A leucine among small alanines, on a helix running into an aspartate-bearing loop, marked the site on this target, a response regulator receiver domain. The binder was a nanobody (VHH). All structures and outcomes here were computed, not measured, with each effect resting on a prediction model's score for the interface.

Target: MKVWAATRDSQVIDLLNTAIRMRWPNSGSLIVPDISDQEAPSQIKGCDLAIVDTCLDIVDANEIIHQIRRDSEVPVLALSNSKGDQGVTARALANGADDYIFKPVEIIELIFHIEAVAGIKHSARG

Starting nanobody: DVQLVESGGGSVQAGGSLRLSCAASGRTSSIRVMAWFRQAPGKEREFVVAILISSGGTSYADSVKGRFTISVDNAKDTVYLQMNSLKPEDTAVYYCAAVVRLGGTLRTFRYWGLGTQVTVSS

Computed backbone of the complex, before any changes:
């Protein structure tokens, strides 16, 4: 399981690292790109899943999602604020996200959504 | 599969109004999101509006906020875009999109209509 995550939220990054180590201890990896300096889709090739934090300050998360869908078939999971702007969720899905999770994220829920969105529950990769 | 057919496009003068329709058919119970996108000549397709079917929650592009309104028929097989106070900058082909979840996994697909032309003259 190779996950690409566009986020600057240190709590999300720590949680992703923990989840990936728990579920895929020998084959899991996490890439957290510097999205301010590079075109996001070029780094995603070969990843099983992209996670896009919709709470980014310096870049438009919807533009990142759109670029991923334009340039690849990698599944996309959106992270949204728990204050539940349902329109933000709809826009992320319309731009190419496959599913969403609201913050704060629980580790078991995160693992479930990663497996479900990547189409891998107990894959040969694990 | 889901099939989408847009209608209601045409030519209007600036300040006028148009109402676009998008009729969905096929596995419409699996639709999670209905959306409108538009593409002007020589530009990339851009987001206009989306609605989450389960809640009615909406998001509009800043360029159309307050002028455009998305709505869903009671049967939820048809989505409308009411476009008021139209500007020449709104001239584009308007595409309906549906985000659908099919199968036993959480995989999603986007289906697109063929588009309907909107022309706004000054």
């Amino acid at each position: 399981m190779k996950v690409w995550a566009a986020t600057r939220d240190s709590q999300v990054i720590d949680l992703l690292n923990t989840a990936i180590r728990m579920r895929w201890p020998n084959s899991g990896s996490l890439i957290v790109p510097d999205i301010s300096d590079q075109e996001a889709p070029s780094q995603i090739k070969g990843c099983d899943l992209a996670i896009v934090d919709t709470c980014l300050d310096i870049v438009d998360a919807n533009e990142i999602i759109h670029q991923i869908r334009r340039d690849s078939e990698v599944p996309v999971l959106a992270l949204s604020n728990s204050k539940g702007d349902q329109g933000v969720t709809a826009r992320a899905l319309a731009n190419g996200a496959d599913d969403y999770i609201f913050k704060p994220v629980e580790i078991i829920e995160l693992i479930f959504h990663i497996e479900a969105v990547a189409g891998i529950k107990h894959s040969a990769r694990g | 599969d889901v099939q989408l057919v847009e209608s209601g496009g045409g030519s209007v003068q600036a300040g006028g109004s148009l109402r676009l329709s998008c009729a969905a058919s096929g596995r419409t119970s699996s639709i999670r999101v209905m959306a409108w996108f538009r593409q002007a000549p020589g530009k990339e397709r851009e987001f206009v509006v989306a609605i989450l079917i389960s809640s009615g929650g909406t998001s509009y592009a800043d360029s159309v906020k307050g002028r455009f309104t998305i709505s869903v028929d009671n049967a939820k097989d048809t989505v409308y875009l009411q476009m008021n106070s139209l500007k020449p900058e709104d001239t584009a082909v308007y595409y309906c999109a549906a985000v659908v979840r099919l199968g036993g996994t959480l995989r999603t697909f986007r289906y697109w209509g063929l588009g309907t032309q909107v022309t706004v003259s000054s």

Numbering runs sequentially along each chain and follows no antibody scheme. A script chose swaps in the nanobody, and each variant was compared with the template, the best design up to that point. Swaps came in groups, so any credit or blame for a single one is an inference.

## Variant 1

V99P/R110K, both in CDR3, was predicted to be very harmful, and the model found no reliable pose. V99 had rested against target L93, while R110 had hydrogen-bonded to the backbone of target A94. Proline may have distorted the loop, and lysine offers fewer hydrogen-bond donors than arginine.

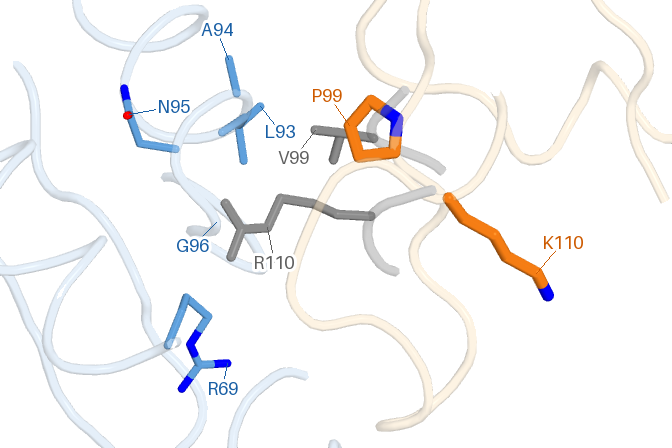
V99P/R110K near target R69, L93 and A94, with old side chains gray, new ones orange and target residues blue. The close-ups each come from a single predicted structure, whose polar contacts are dashed; some don't hold up in repeat predictions, and the text doesn't count them.

## Variant 2

R32F/L52I outperformed the starting design in silico and became the template. In CDR1, position 32 traded a salt bridge with target D99 for packing on target L93, from which the nanobody's V99 eased away. In CDR2, I52 kept its contact with target Q86 and added T89 and A90. Nonpolar packing along the helix plausibly repaid the lost charge pair.

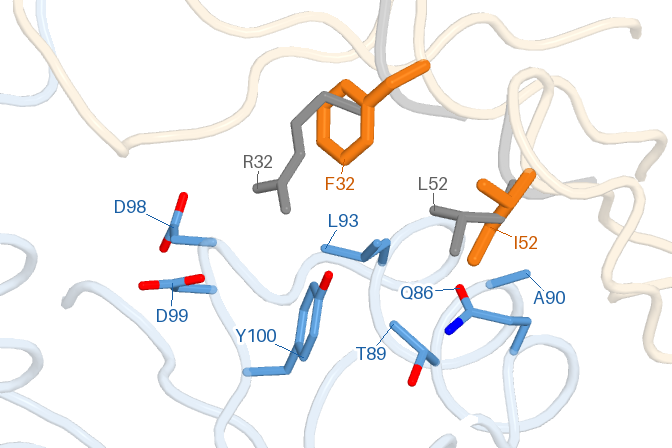
R32F/L52I beside target Q86, T89, A90, L93 and D99.

## Variant 3

V99L/R107Y/R110K was far inferior by the score, with no dependable pose. R107 had formed a salt bridge with target D98, which tyrosine cannot do. Both arginines had lain near the like charge of target R69, but any relief from replacing them apparently fell short.

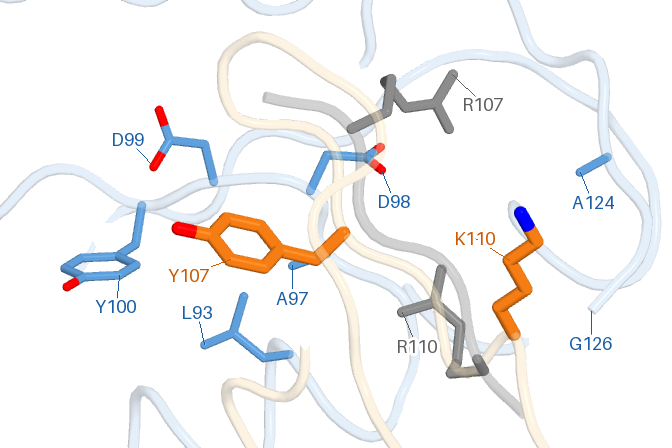
R107Y and R110K overlaid on the template's pose, near target L93, D98 and D99.

## Variant 4

F32L/A35R made binding much less likely, by the model, which could not place the nanobody with confidence. F32 had covered target L93, and A35 had only grazed target A94. A long, charged arginine probably suited that nonpolar spot poorly.

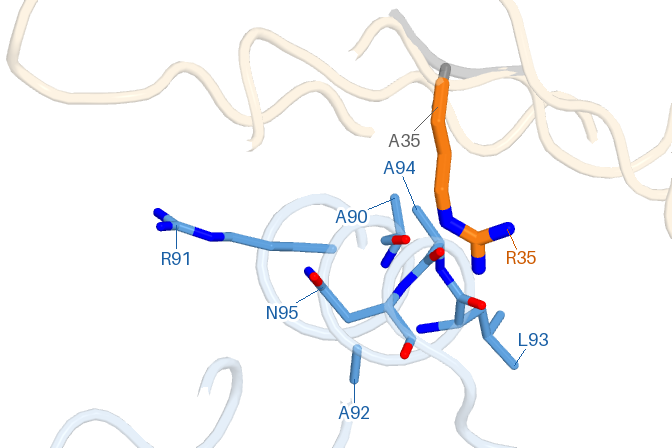
A35R overlaid on the template's pose, near target A90, L93 and A94.

## Variant 5

R107F/T108V underperformed badly in silico, leaving the pose uncertain. R107 had paired with target D98, and T108 had hydrogen-bonded to D98 and the backbone of target A97. Valine keeps threonine's shape without its hydroxyl, so both side chains lost the polar groups suited to this loop.

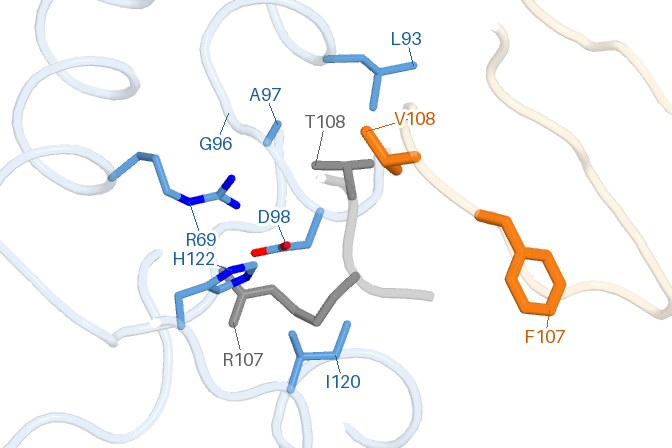
R107F/T108V near target R69, A97 and D98.

## Variant 6

With S59L/V99L/T108N, the modelled interaction got much weaker and no convincing pose emerged. S59 in CDR2 had fitted against target G87 and R91, and V99 had skimmed target L93 and A94. Larger residues may have crowded the helix, or asparagine may have upset T108's hydrogen bonds to target A97 and D98.

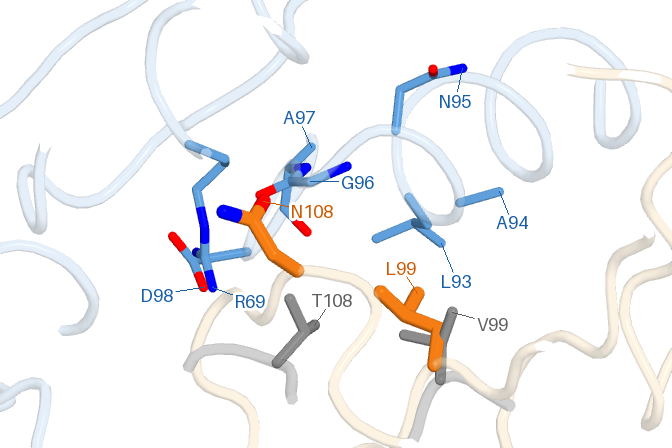
V99L and T108N overlaid on the template's pose, near target L93, A97 and D98.

## Variant 7

I52Q/L106F was predicted to be helpful and was carried forward as the template. Q52 gave up packing on target T89 and A90 but gained a hydrogen bond to Q86. In CDR3, L106 had touched only target A116, whereas F106 also reached target F112. The broader ring seemed well matched to this second nonpolar patch.

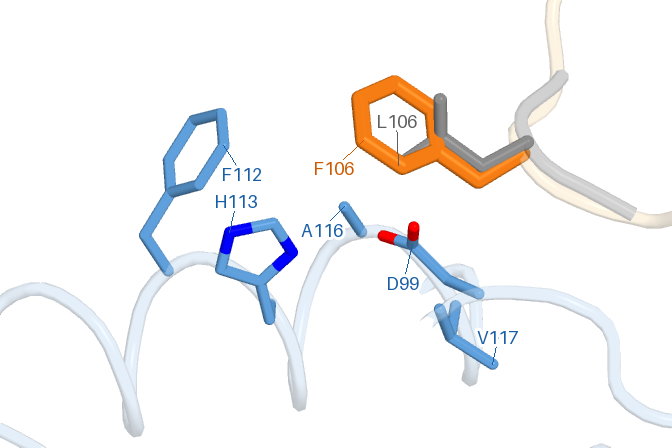
L106F beside target F112, A116 and V117.

## Variant 8

F32Y/R110H was greatly inferior by the score and yielded no trustworthy pose. R110 had hydrogen-bonded to the backbone of target L93, G96 and A97, a span that histidine is probably too short to cover. Tyrosine also added a hydroxyl to the ring that had lain on target L93.

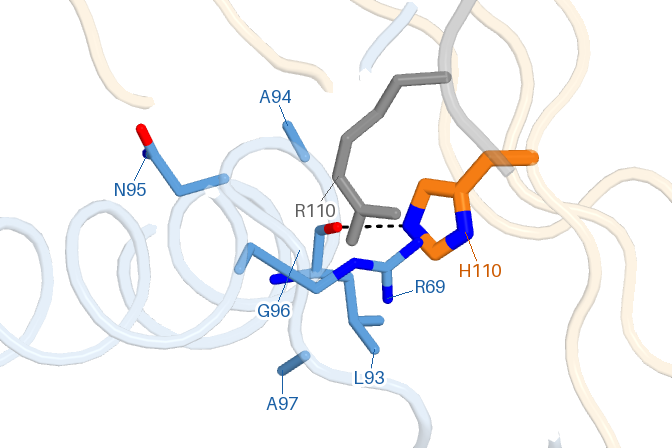
R110H near target R69, L93, G96 and A97.

## Variant 9

F32P/V33L left the nanobody far less likely to bind, by the model, with its placement unresolved. F32 and V33 had shared target L93, and V33 had also met target A90. Proline removed the aromatic ring and may have bent CDR1, while leucine needed more room than valine.

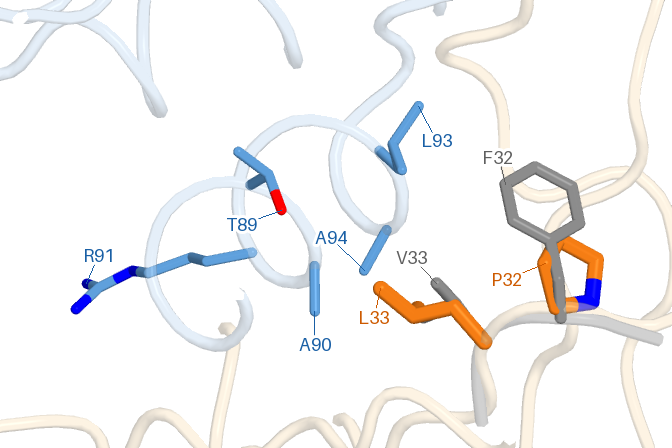
F32P/V33L overlaid on the template's pose, near target A90, L93 and A94.

## Variant 10

F32W/A50R/S59Y was predicted to be severely harmful, and no credible pose was found. F32 had packed against target L93, A50 against target A90, and S59 against target G87 and R91. Every swap added bulk along the same helix, suggesting overcrowding.

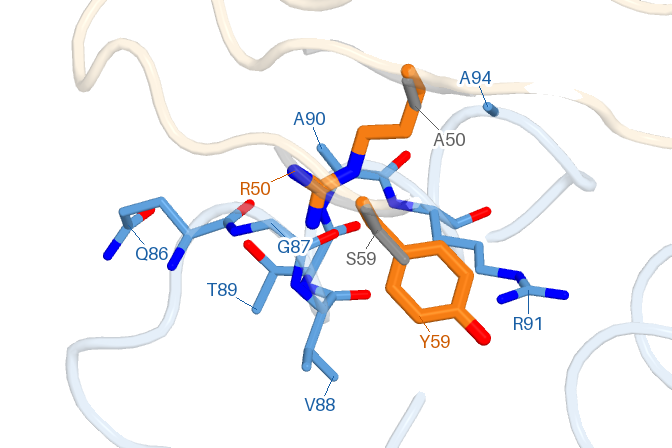
A50R and S59Y overlaid on the template's pose, near target G87, A90 and R91.

## Variant 11

G57T/F106K underperformed the template in silico. K106 still touched target A116 but lost F112, consistent with a charged chain being a poor substitute for a ring there. In CDR2, T57 packed on target Q86, which glycine had hardly reached. However, the nanobody's Q52 lost its hold on Q86, and V33 slipped off target A90.

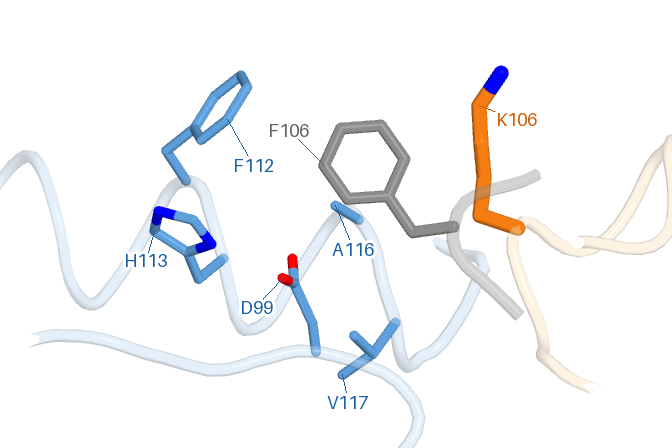
F106K beside target F112, A116 and V117.

## Variant 12

The modelled interaction got weaker with S55D/T108S. S55 in CDR2 had leaned on target Q86, but D55 made no lasting contact, and the nanobody's Q52 moved from Q86 to a hydrogen bond with target T89. S108 kept only backbone-mediated bonds to target D98, losing the packing there and the bond to A97. Threonine's methyl group may have helped orient its hydroxyl.

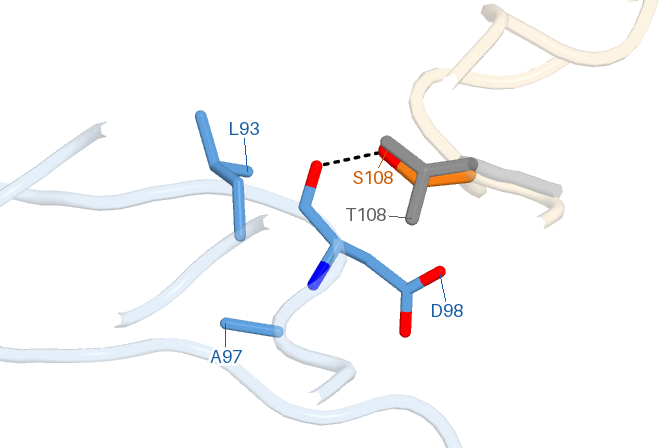
T108S beside target L93, A97 and D98.

## Variant 13

A35P/A50K/T58M scored as far inferior, without a settled pose. A50 had packed on target A90, while A35 and T58 had merely brushed target A94 and G87, respectively. Lysine may have been too long for the gap, and proline could have disturbed the nanobody's own strand.

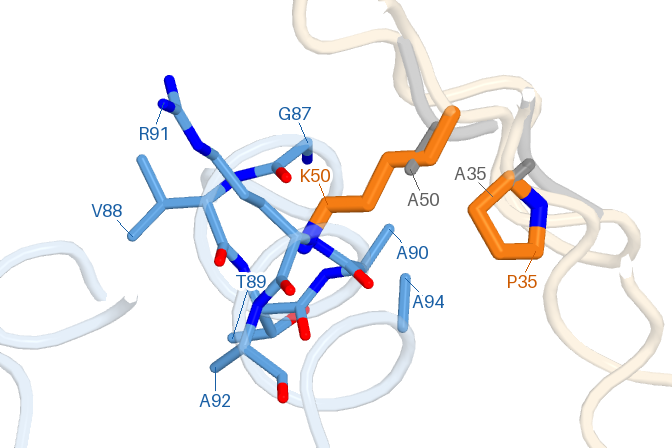
A35P and A50K overlaid on the template's pose, near target A90, R91 and A94.

## Variant 14

S59P/R107K was much less likely to bind, by the model. R107 had made a salt bridge with target D98, packed on P75 and hydrogen-bonded to the backbone of E73, whereas K107 only lay against target I120. The nanobody also lost the hydrogen bonds from Q52 to target Q86 and from T108 to target A97. New packing by P59 on target A90, and by F106 on target D99 and H113, did not compensate. Positive charge alone appeared insufficient at 107.

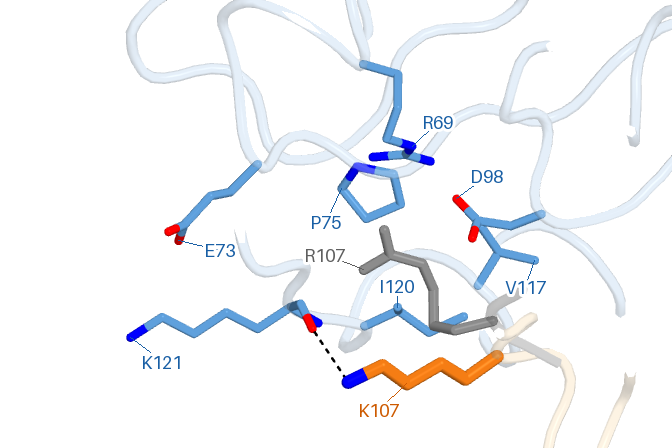
R107K near target E73, P75, D98 and I120.

## Variant 15

V33I/R107G fell far short of the template in silico, and its pose was unreliable. Glycine removed the side chain that had reached target E73, P75 and D98, and probably loosened CDR3. Isoleucine may also have strained V33's fit against target A90 and L93.

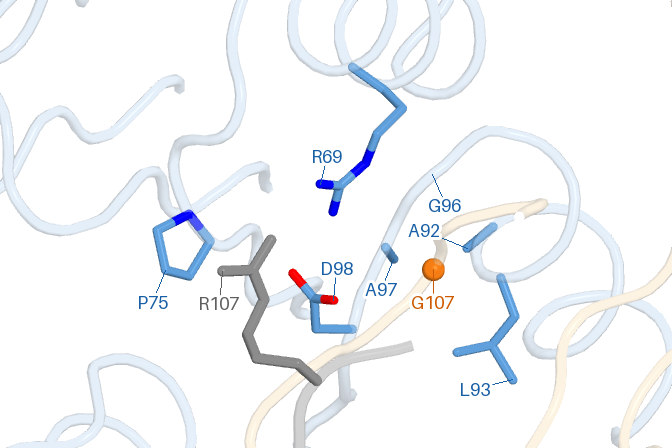
R107G overlaid on the template's pose, near target R69, P75 and D98.

## Variant 16

F106L/T108N made the modelled interaction much weaker. Back to leucine, position 106 kept target A116 but lost F112. Of threonine's links to target A97 and D98, N108 offered only a hydrogen bond to the D98 backbone. The pose shifted and the nanobody's R107 lost its bond to target E73, suggesting that these neighbors positioned CDR3 together.

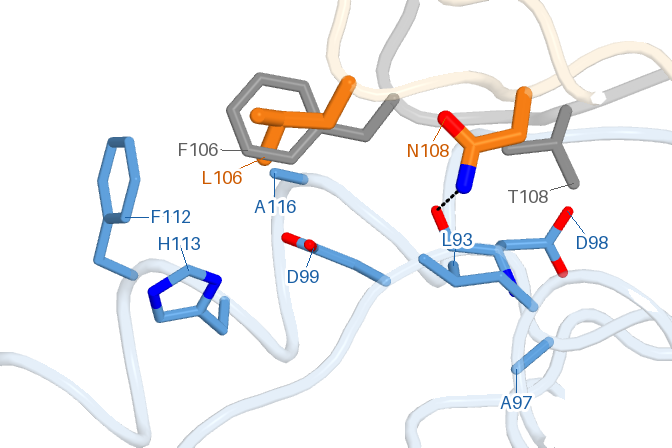
F106L/T108N near target A97, D98, F112 and A116.

## Variant 17

V33F/T58I was predicted to be strongly harmful, with no well-defined pose. V33 had nestled against target A90 and L93, where a phenyl ring probably lacked space. T58 had scarcely met target G87, so its contacts explained little.

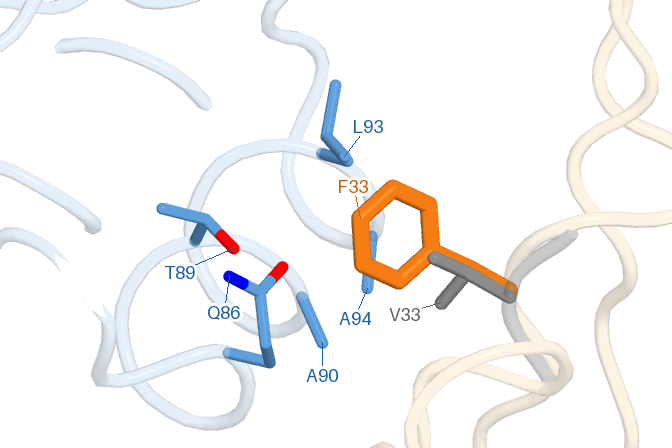
V33F overlaid on the template's pose, near target A90, L93 and A94.

## Variant 18

T28I/Q52D/F109K was superior by the score and became the template. D52 still packed on target Q86 but lacked glutamine's hydrogen bond. Positions 28 in CDR1 and 109 in CDR3 made no stable target contact before or after, so local contacts did not explain the gain. The framework did engage further: F37 packed on target H66, and the backbones of R45 and Y60 hydrogen-bonded to target H66 and R91, respectively.

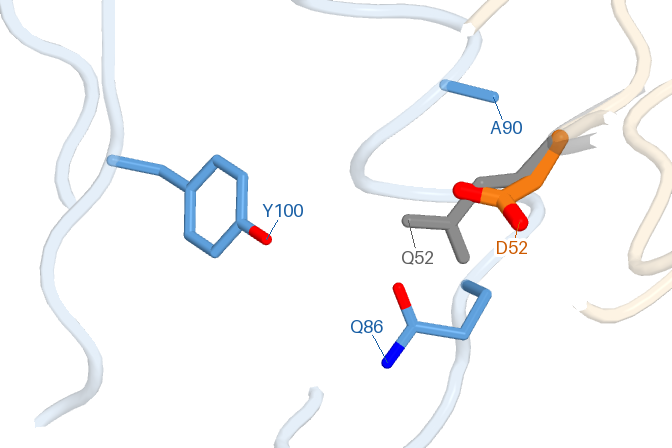
Q52D beside target Q86, A90 and Y100.

## What the target wants

Variant 18 was the best design overall. It carried T28I/R32F/L52D/L106F/F109K relative to the start, which it far outperformed in silico, and its interface was predicted with confidence.

Final nanobody: DVQLVESGGGSVQAGGSLRLSCAASGRISSIFVMAWFRQAPGKEREFVVAIDISSGGTSYADSVKGRFTISVDNAKDTVYLQMNSLKPEDTAVYYCAAVVRLGGTFRTKRYWGLGTQVTVSS

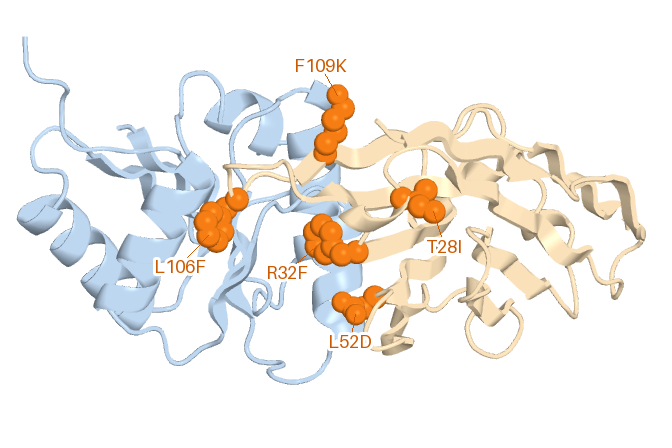
The final complex, with the target pale blue, the nanobody pale orange and side chains that differ from the start as orange spheres.

The predictions favored a close, largely nonpolar fit along the target helix from Q86 to A94. On the nanobody, that meant phenylalanine at 32 and valines at 33 and 99 around target L93, with small residues at 35, 50 and 59. Position 52, beside target Q86, accepted nonpolar, polar and acidic side chains. The framework completed this face, with F37 on target H66, A94 and N95, F47 on target R91, and E44 paired with target R70.

In CDR3, the predictions favored an aromatic ring at 106 for target F112, A116 and V117, arginine at 107 and threonine at 108 for target D98, and arginine at 110 for the backbone around target A94. The changes to avoid, by the model, were added bulk or charge against the helix, prolines at the interface, and even conservative swaps at 107, 108 and 110, although each was tested only alongside other swaps.